Student: The target is a lipocalin/cytosolic fatty-acid binding domain-containing protein from Agarivorans: MGVASSSATQLQCLGTEPFWGLDVEGGVIQYSDIDDNITMFELKEKLASINHTNRWIIQGADSKEGKITISLSKTEQCSDDMSDFAYEYDVTFAMGENAYSGCCNRIKN

The starting design is a 76-residue minibinder: NVNILRQVVQIARKVLREAREGRMSVDVAQERLGYLVHFYDRAAKNRSSMSPEGLRLLNELRSLIRQLRRVIAAMQ

Predicted structure:
């Protein structure tokens, strides 16, 4: 029996002070800094809030027990603090000893 | 990885549009220009290893920065 195809989706996130990128696609979470240094995590969990339909926790881990915990909220009003564009999602994540916040859009490929 | 560069180019396009349309003070435009130039200078260090898409985006960012400088000069 053929498997119904699902569209591949990518969550593309950024922060601007400082610039960083975070991408979630195909079970991979990728963080990049302004110097194109890459940190990769395998997606382990995507948990929808029991209370609301517009909030999620996404958890990832790397091979050295490094972890990333991402809180995602669909607000349609996230600001990048540089332009007047309104992004679909607010994002906050913890990685290493730092917390990061910024905006995301969902991209279909 | 071209994803952050793609997003920064989108931001640069929006900043330039806002500045051209008179929706941004010169002080704010200068601050935004500084952030974009800093990003460009750091990203350009990796030019030799970029994909064709990355090179196109980097060149677009340079062009947008140049255009923003002209708009800022006209504000003063």
């Amino acid at each position: 029996m053929g498997v119904a195809s699902s569209s591949a989706t990518q969550l593309q996130c950024l922060g601007t002070e400082p610039f960083w990128g975070l991408d979630v696609e195909g079970g991979v979470i990728q963080y990049s800094d302004i110097d194109d240094n890459i940190t990769m995590f395998e997606l382990k969990e995507k948990l929808a809030s029991i209370n609301h339909t517009n909030r999620w926790i996404i958890q990832g881990a790397d091979s050295k027990e490094g972890k990333i915990t991402i809180s995602l909220s669909k607000t349609e009003q996230c600001s990048d603090d540089m332009s007047d564009f309104a992004y679909e999602y607010d994002v906050t994540f913890a990685m290493g000893e730092n917390a990061y916040s910024g905006c995301c859009n969902r991209i279909k490929n | 990885n071209v994803n952050i560069l793609r997003q920064v180019v989108q931001i640069a396009r929006k900043v330039l549009r806002e500045a051209r349309e008179g929706r941004m003070s010169v002080d704010v435009a200068q601050e935004r220009l500084g952030y974009l130039v800093h990003f460009y200078d750091r990203a350009a260090k990796n030019r030799s290893s970029m994909s064709p898409e990355g090179l196109r985006l980097l060149n677009e960012l340079r062009s947008l920065i140049r255009q923003l400088r002209r708009v800022i000069a006209a504000m003063q």

How does it sit?

Tutor: Two helices make most of the contact. Binder I4, V8 and F39 gather around target F19, while binder I11, R32, Y35 and L36 surround target M82. Binder R23 and R42 form salt bridges with target D84 and D35, respectively. All structures and binding outcomes here are computed predictions, not measurements.

Student: Binder N1, in a loop, hydrogen-bonds through its backbone to target D36. What does N1V do?

Tutor: Predicted binding is essentially unchanged, so N1 stays. Valine rests against D36 and keeps the bond, which needs no particular side chain.

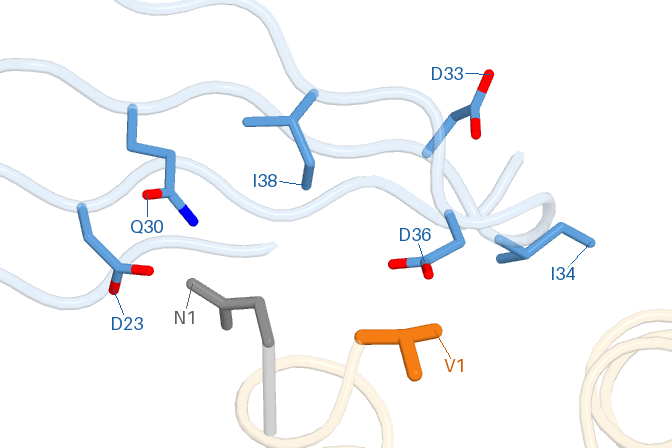
N1V near target D36 and I38, with the old side chain gray, the new one orange and target residues blue. Throughout, dashed lines are the polar contacts of just the one model drawn; a bond that most other predictions lack is treated as absent in the text.

Student: And N1Y, at that same contact?

Tutor: Predicted binding is weaker than for the start. The design has no reliable pose, so contacts cannot explain why.

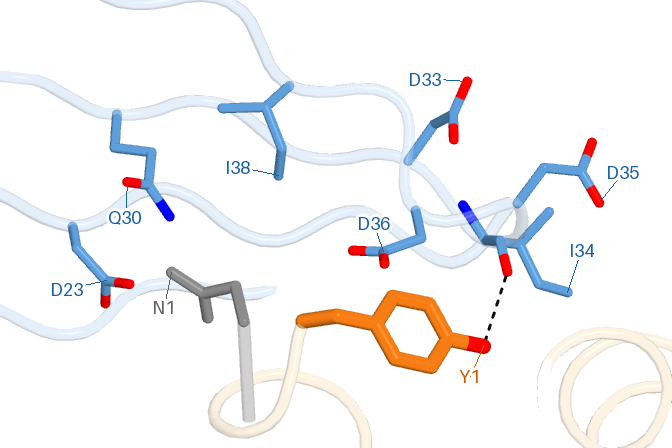
N1Y with target D23, D36 and I38.

Student: Binder N46, on helix 2, only grazes target D35 and D36. What about N46D?

Tutor: The predicted effect is negative. The pose is uncertain, but another carboxylate would plausibly be repelled by those aspartates.

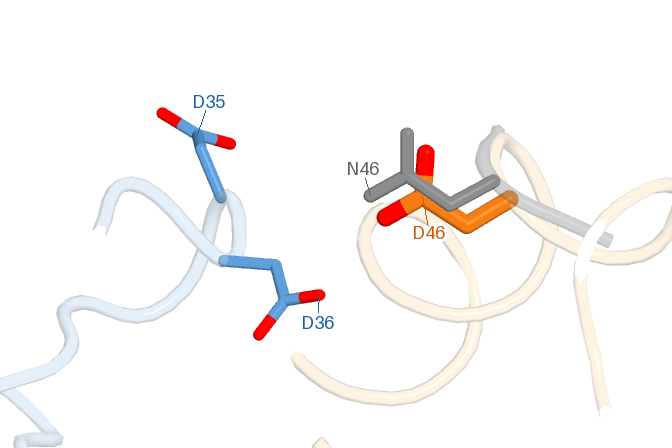
N46D with target D35 and D36.

Student: How does N46R fare beside that pair?

Tutor: It is expected to enhance affinity, making this the best design so far. Arginine lies against both aspartates and hydrogen-bonds to the backbone of target D35. Its reach and positive charge probably suit this acidic patch.

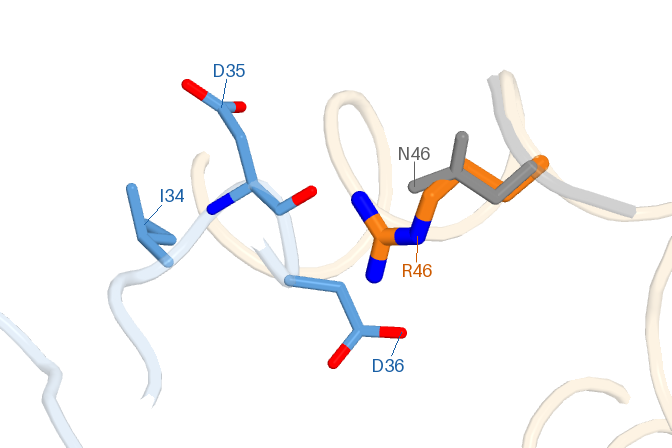
N46R with target I34, D35 and D36.

Student: With R46 carried forward, what about I11F? Binder I11, on helix 1, touches target D80 and M82.

Tutor: Predicted binding is much weaker. No dependable pose emerges, though the ring may be too bulky for this space.

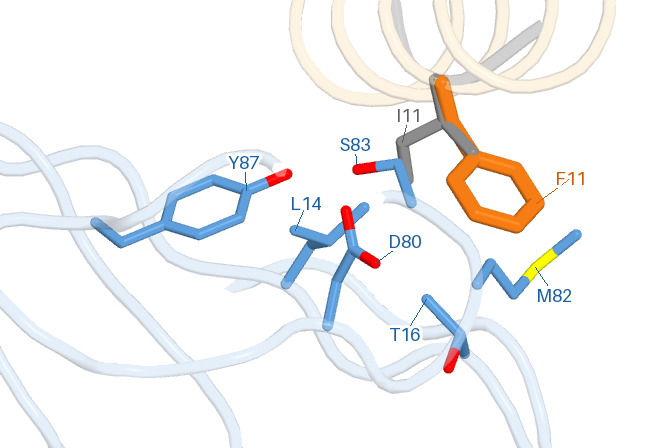
I11F laid onto the earlier design's pose, with target L14, D80 and M82.

Student: And I11L, in the same space?

Tutor: Predicted binding hardly changes, and I11 stays. Leucine touches target M82 but loses D80. Elsewhere, binder V15 reaches target M82 and binder R46 gains a salt bridge to target D35, perhaps compensating.

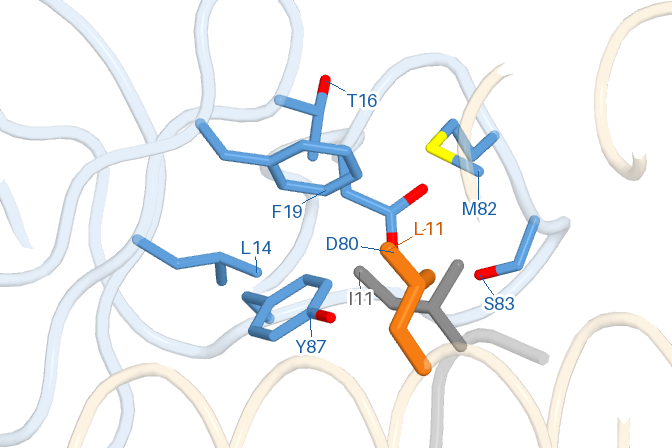
I11L with target F19, D80 and M82.

Student: Binder R46 contacts target D35 and D36 and bonds to the D35 backbone. What happens with R46Y?

Tutor: Predicted binding is sharply reduced. Tyrosine keeps the hydrogen bond but loses D36, and binder N3 and Y35 also lose contacts. The missing positive charge probably contributes.

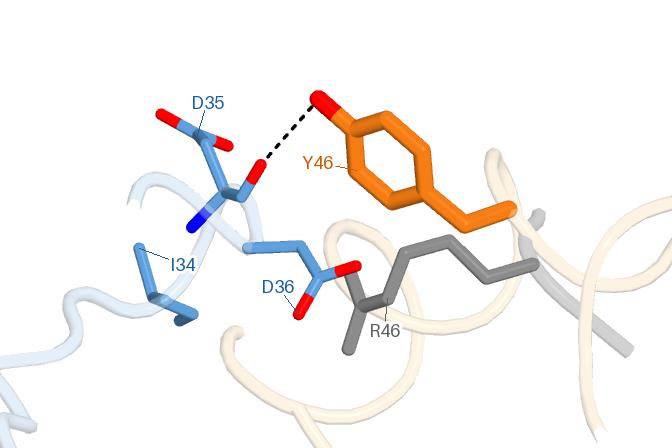
R46Y with target I34, D35 and D36.

Student: Binder Y35, on helix 2, hydrogen-bonds to target E17 and lies against E17, F19 and M82. What does Y35K do?

Tutor: Predicted binding is greatly improved, so Y35K+N46R becomes the best design so far. Lysine forms a salt bridge with E17 while still touching F19 and M82, and binder N1 gains contacts with target D36 and I38. The likely advantage is a complementary charge on a chain long enough to preserve packing.

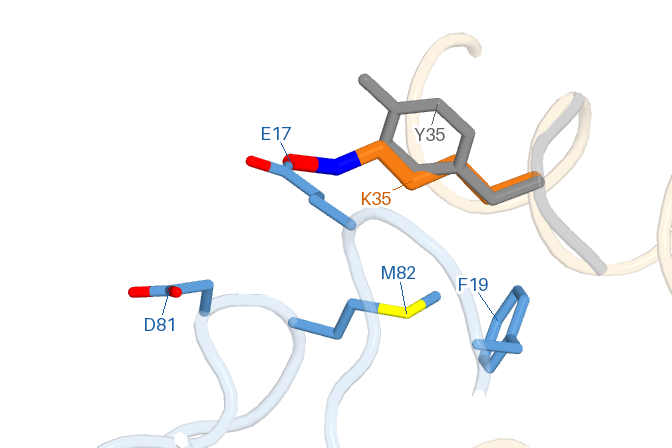
Y35K with target E17, F19 and M82.

Student: On that background, what about F39Y? Binder F39, on helix 2, meets target F19 and I34.

Tutor: The predicted effect is about neutral, so F39 remains. Tyrosine meets the same partners, suggesting that the hydroxyl adds little to the ring.

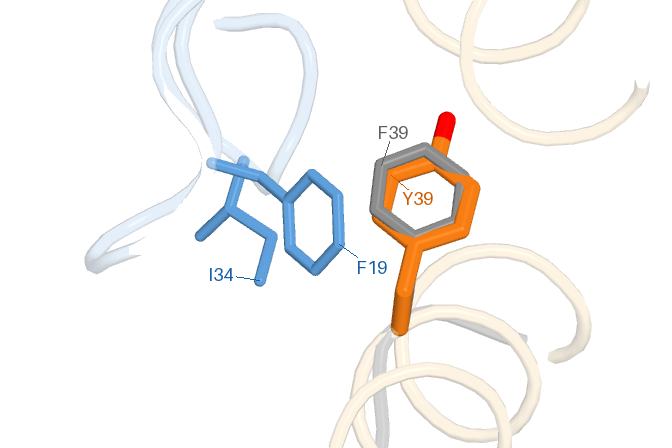
F39Y with target F19 and I34.

Student: What if R46F replaces the arginine lying against target D35 and D36?

Tutor: That is expected to reduce affinity. Phenylalanine touches both but lacks the hydrogen bond and the charge, so packing alone seems insufficient.

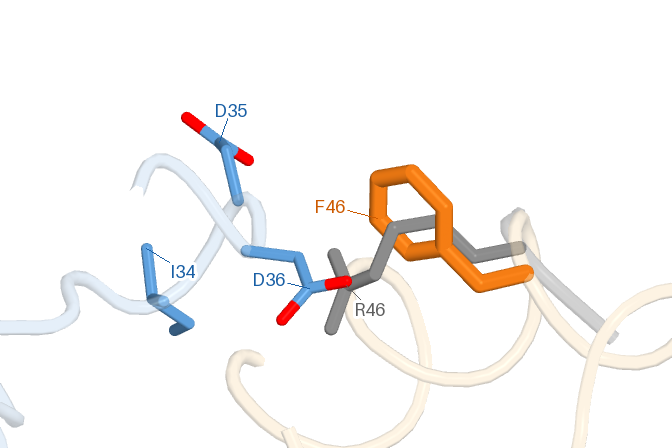
R46F with target I34, D35 and D36.

Student: Binder E31, on helix 2, sits near the like charge of target E17. How does E31R do?

Tutor: Predicted binding is about the same, and E31 is kept. The like-charge pairing disappears, but arginine finds no lasting partner. This position may be too peripheral to matter much.

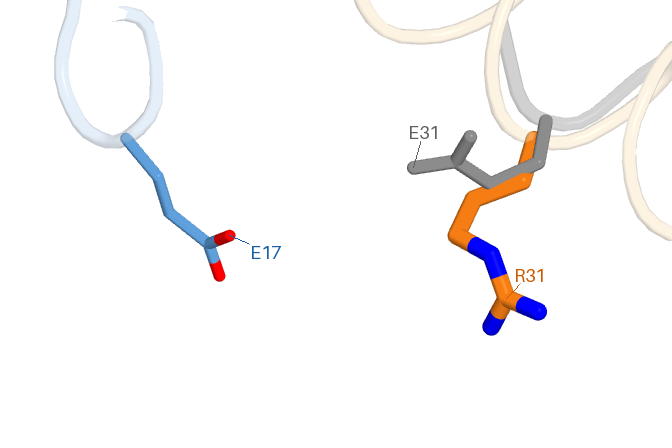
E31R with target E17.

Student: Binder E18, on helix 1, touches target S83 and D84, bonding to the D84 backbone despite their like charges. What about E18D?

Tutor: Predicted binding is reduced. Aspartate retains the bond and the nearby like charge but loses S83, while binder I11 loses target D80. The shorter side chain probably packs less well.

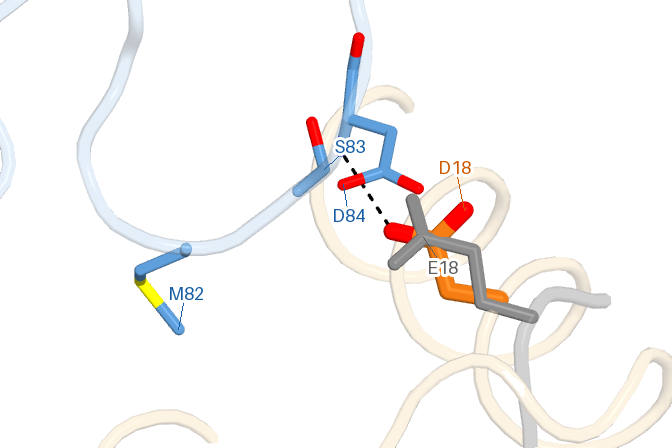
E18D with target M82, S83 and D84.

Student: Binder K35 pairs with target E17 and touches F19 and M82. What follows from K35E?

Tutor: The predicted effect is negative. Glutamate keeps M82, loses F19 and puts a like charge beside E17, supporting the idea that positive charge helps here.

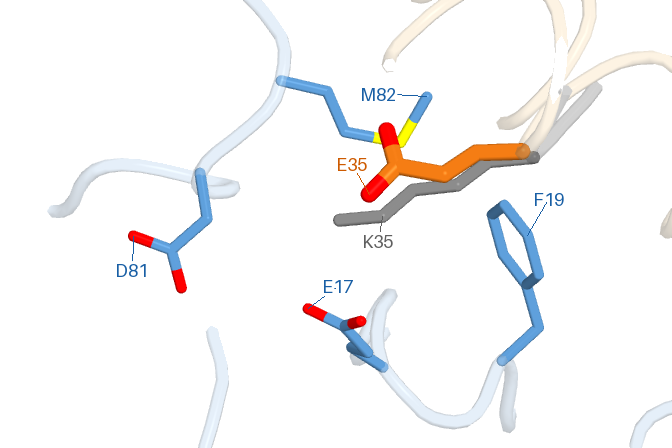
K35E with target E17, F19 and M82.

Student: How about R46G, at the contact with target D35 and D36?

Tutor: Weaker binding is predicted. Glycine makes no stable contact, presumably because it has no side chain to span the gap.

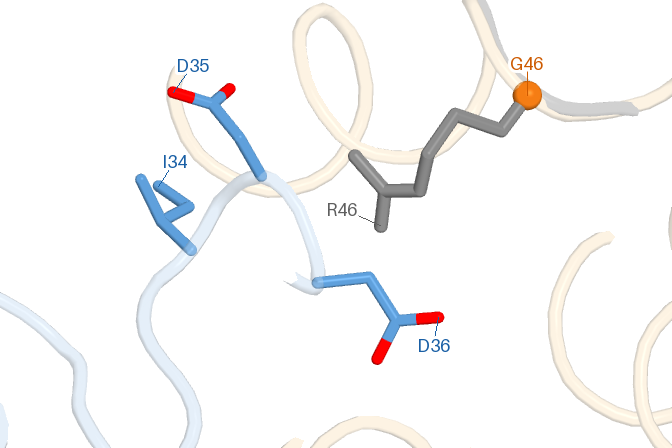
R46G with target I34, D35 and D36.

Student: And R46H, facing those same aspartates?

Tutor: Predicted binding is reduced. Histidine bonds to the backbone of target D35 but loses the packing. Being shorter and mostly neutral, it seems a poor stand-in for arginine.

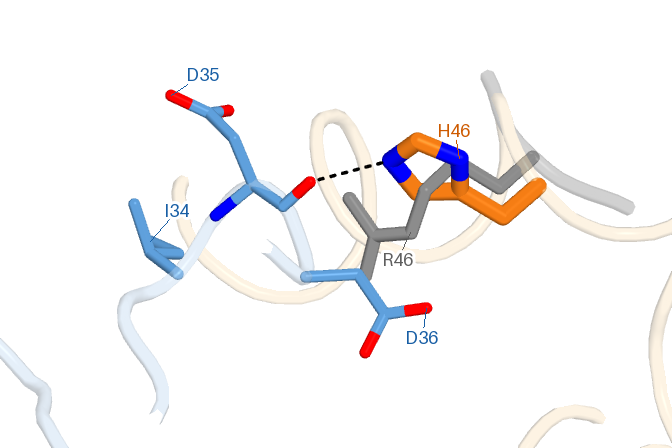
R46H with target I34, D35 and D36.

Student: Binder I4, on helix 1, rests against target F19 and W20. What does I4L do?

Tutor: Predicted binding is stronger, and I4L joins the best design so far. Leucine keeps only W20, and binder N1 loses contacts with target D36 and I38, so the contacts do not explain the gain. Leucine's greater preference for helices is one possibility.

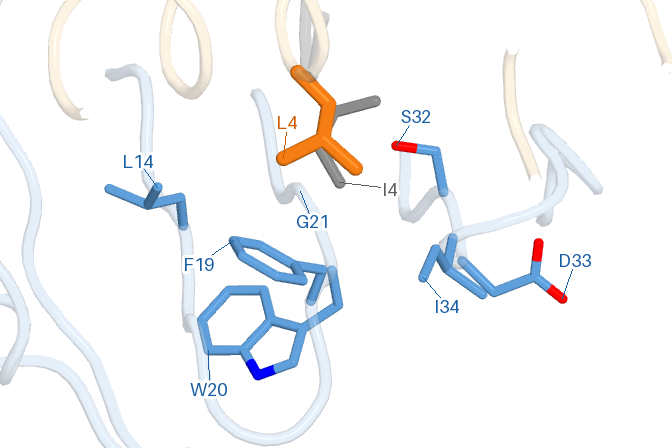
I4L with target F19, W20 and G21.

Student: Binder Q7, also on helix 1, touches target L14. What about Q7M?

Tutor: Predicted binding is effectively unchanged, so Q7 stays. Methionine spreads across target Q12, C13 and L14, but the broader contact apparently adds little.

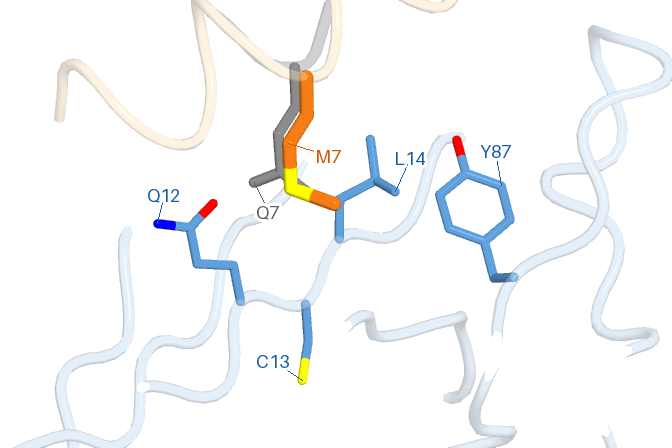
Q7M with target Q12, C13 and L14.

Student: Which design comes out best overall?

Tutor: The one with the substitutions I4L+Y35K+N46R. Its predicted binding is far stronger than the start's, and its interface is modelled with confidence.

Its sequence is: NVNLLRQVVQIARKVLREAREGRMSVDVAQERLGKLVHFYDRAAKRRSSMSPEGLRLLNELRSLIRQLRRVIAAMQ

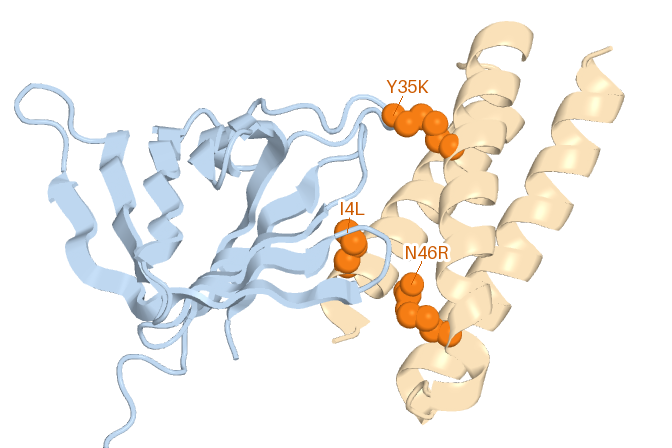
The final complex, with the target pale blue, the binder pale orange and the I4L+Y35K+N46R side chains as orange spheres.

Student: What does this target want from a binder?

Tutor: The predictions favor long, positive side chains that reach the target's acidic residues: binder K35 at target E17, and binder R46 at target D35 and D36. They also favor leucine over isoleucine at binder position 4, beside target W20.

Hydrophobic packing centers on target M82 and F19. There the predictions accept isoleucine or leucine at binder position 11 and phenylalanine or tyrosine at 39. Binder V8 and L36 add packing, R32 bonds to the target backbone, and R23 and R42 supply salt bridges, though no substitution tests these five.

The predictions argue against tyrosine at binder position 1, phenylalanine at 11, shortening E18 to aspartate, acidic residues at 35 or 46, and trading R46 for a ring or glycine. Positive charge without a partner, as at 31, or simply more contact, as at 7, brings no clear predicted gain.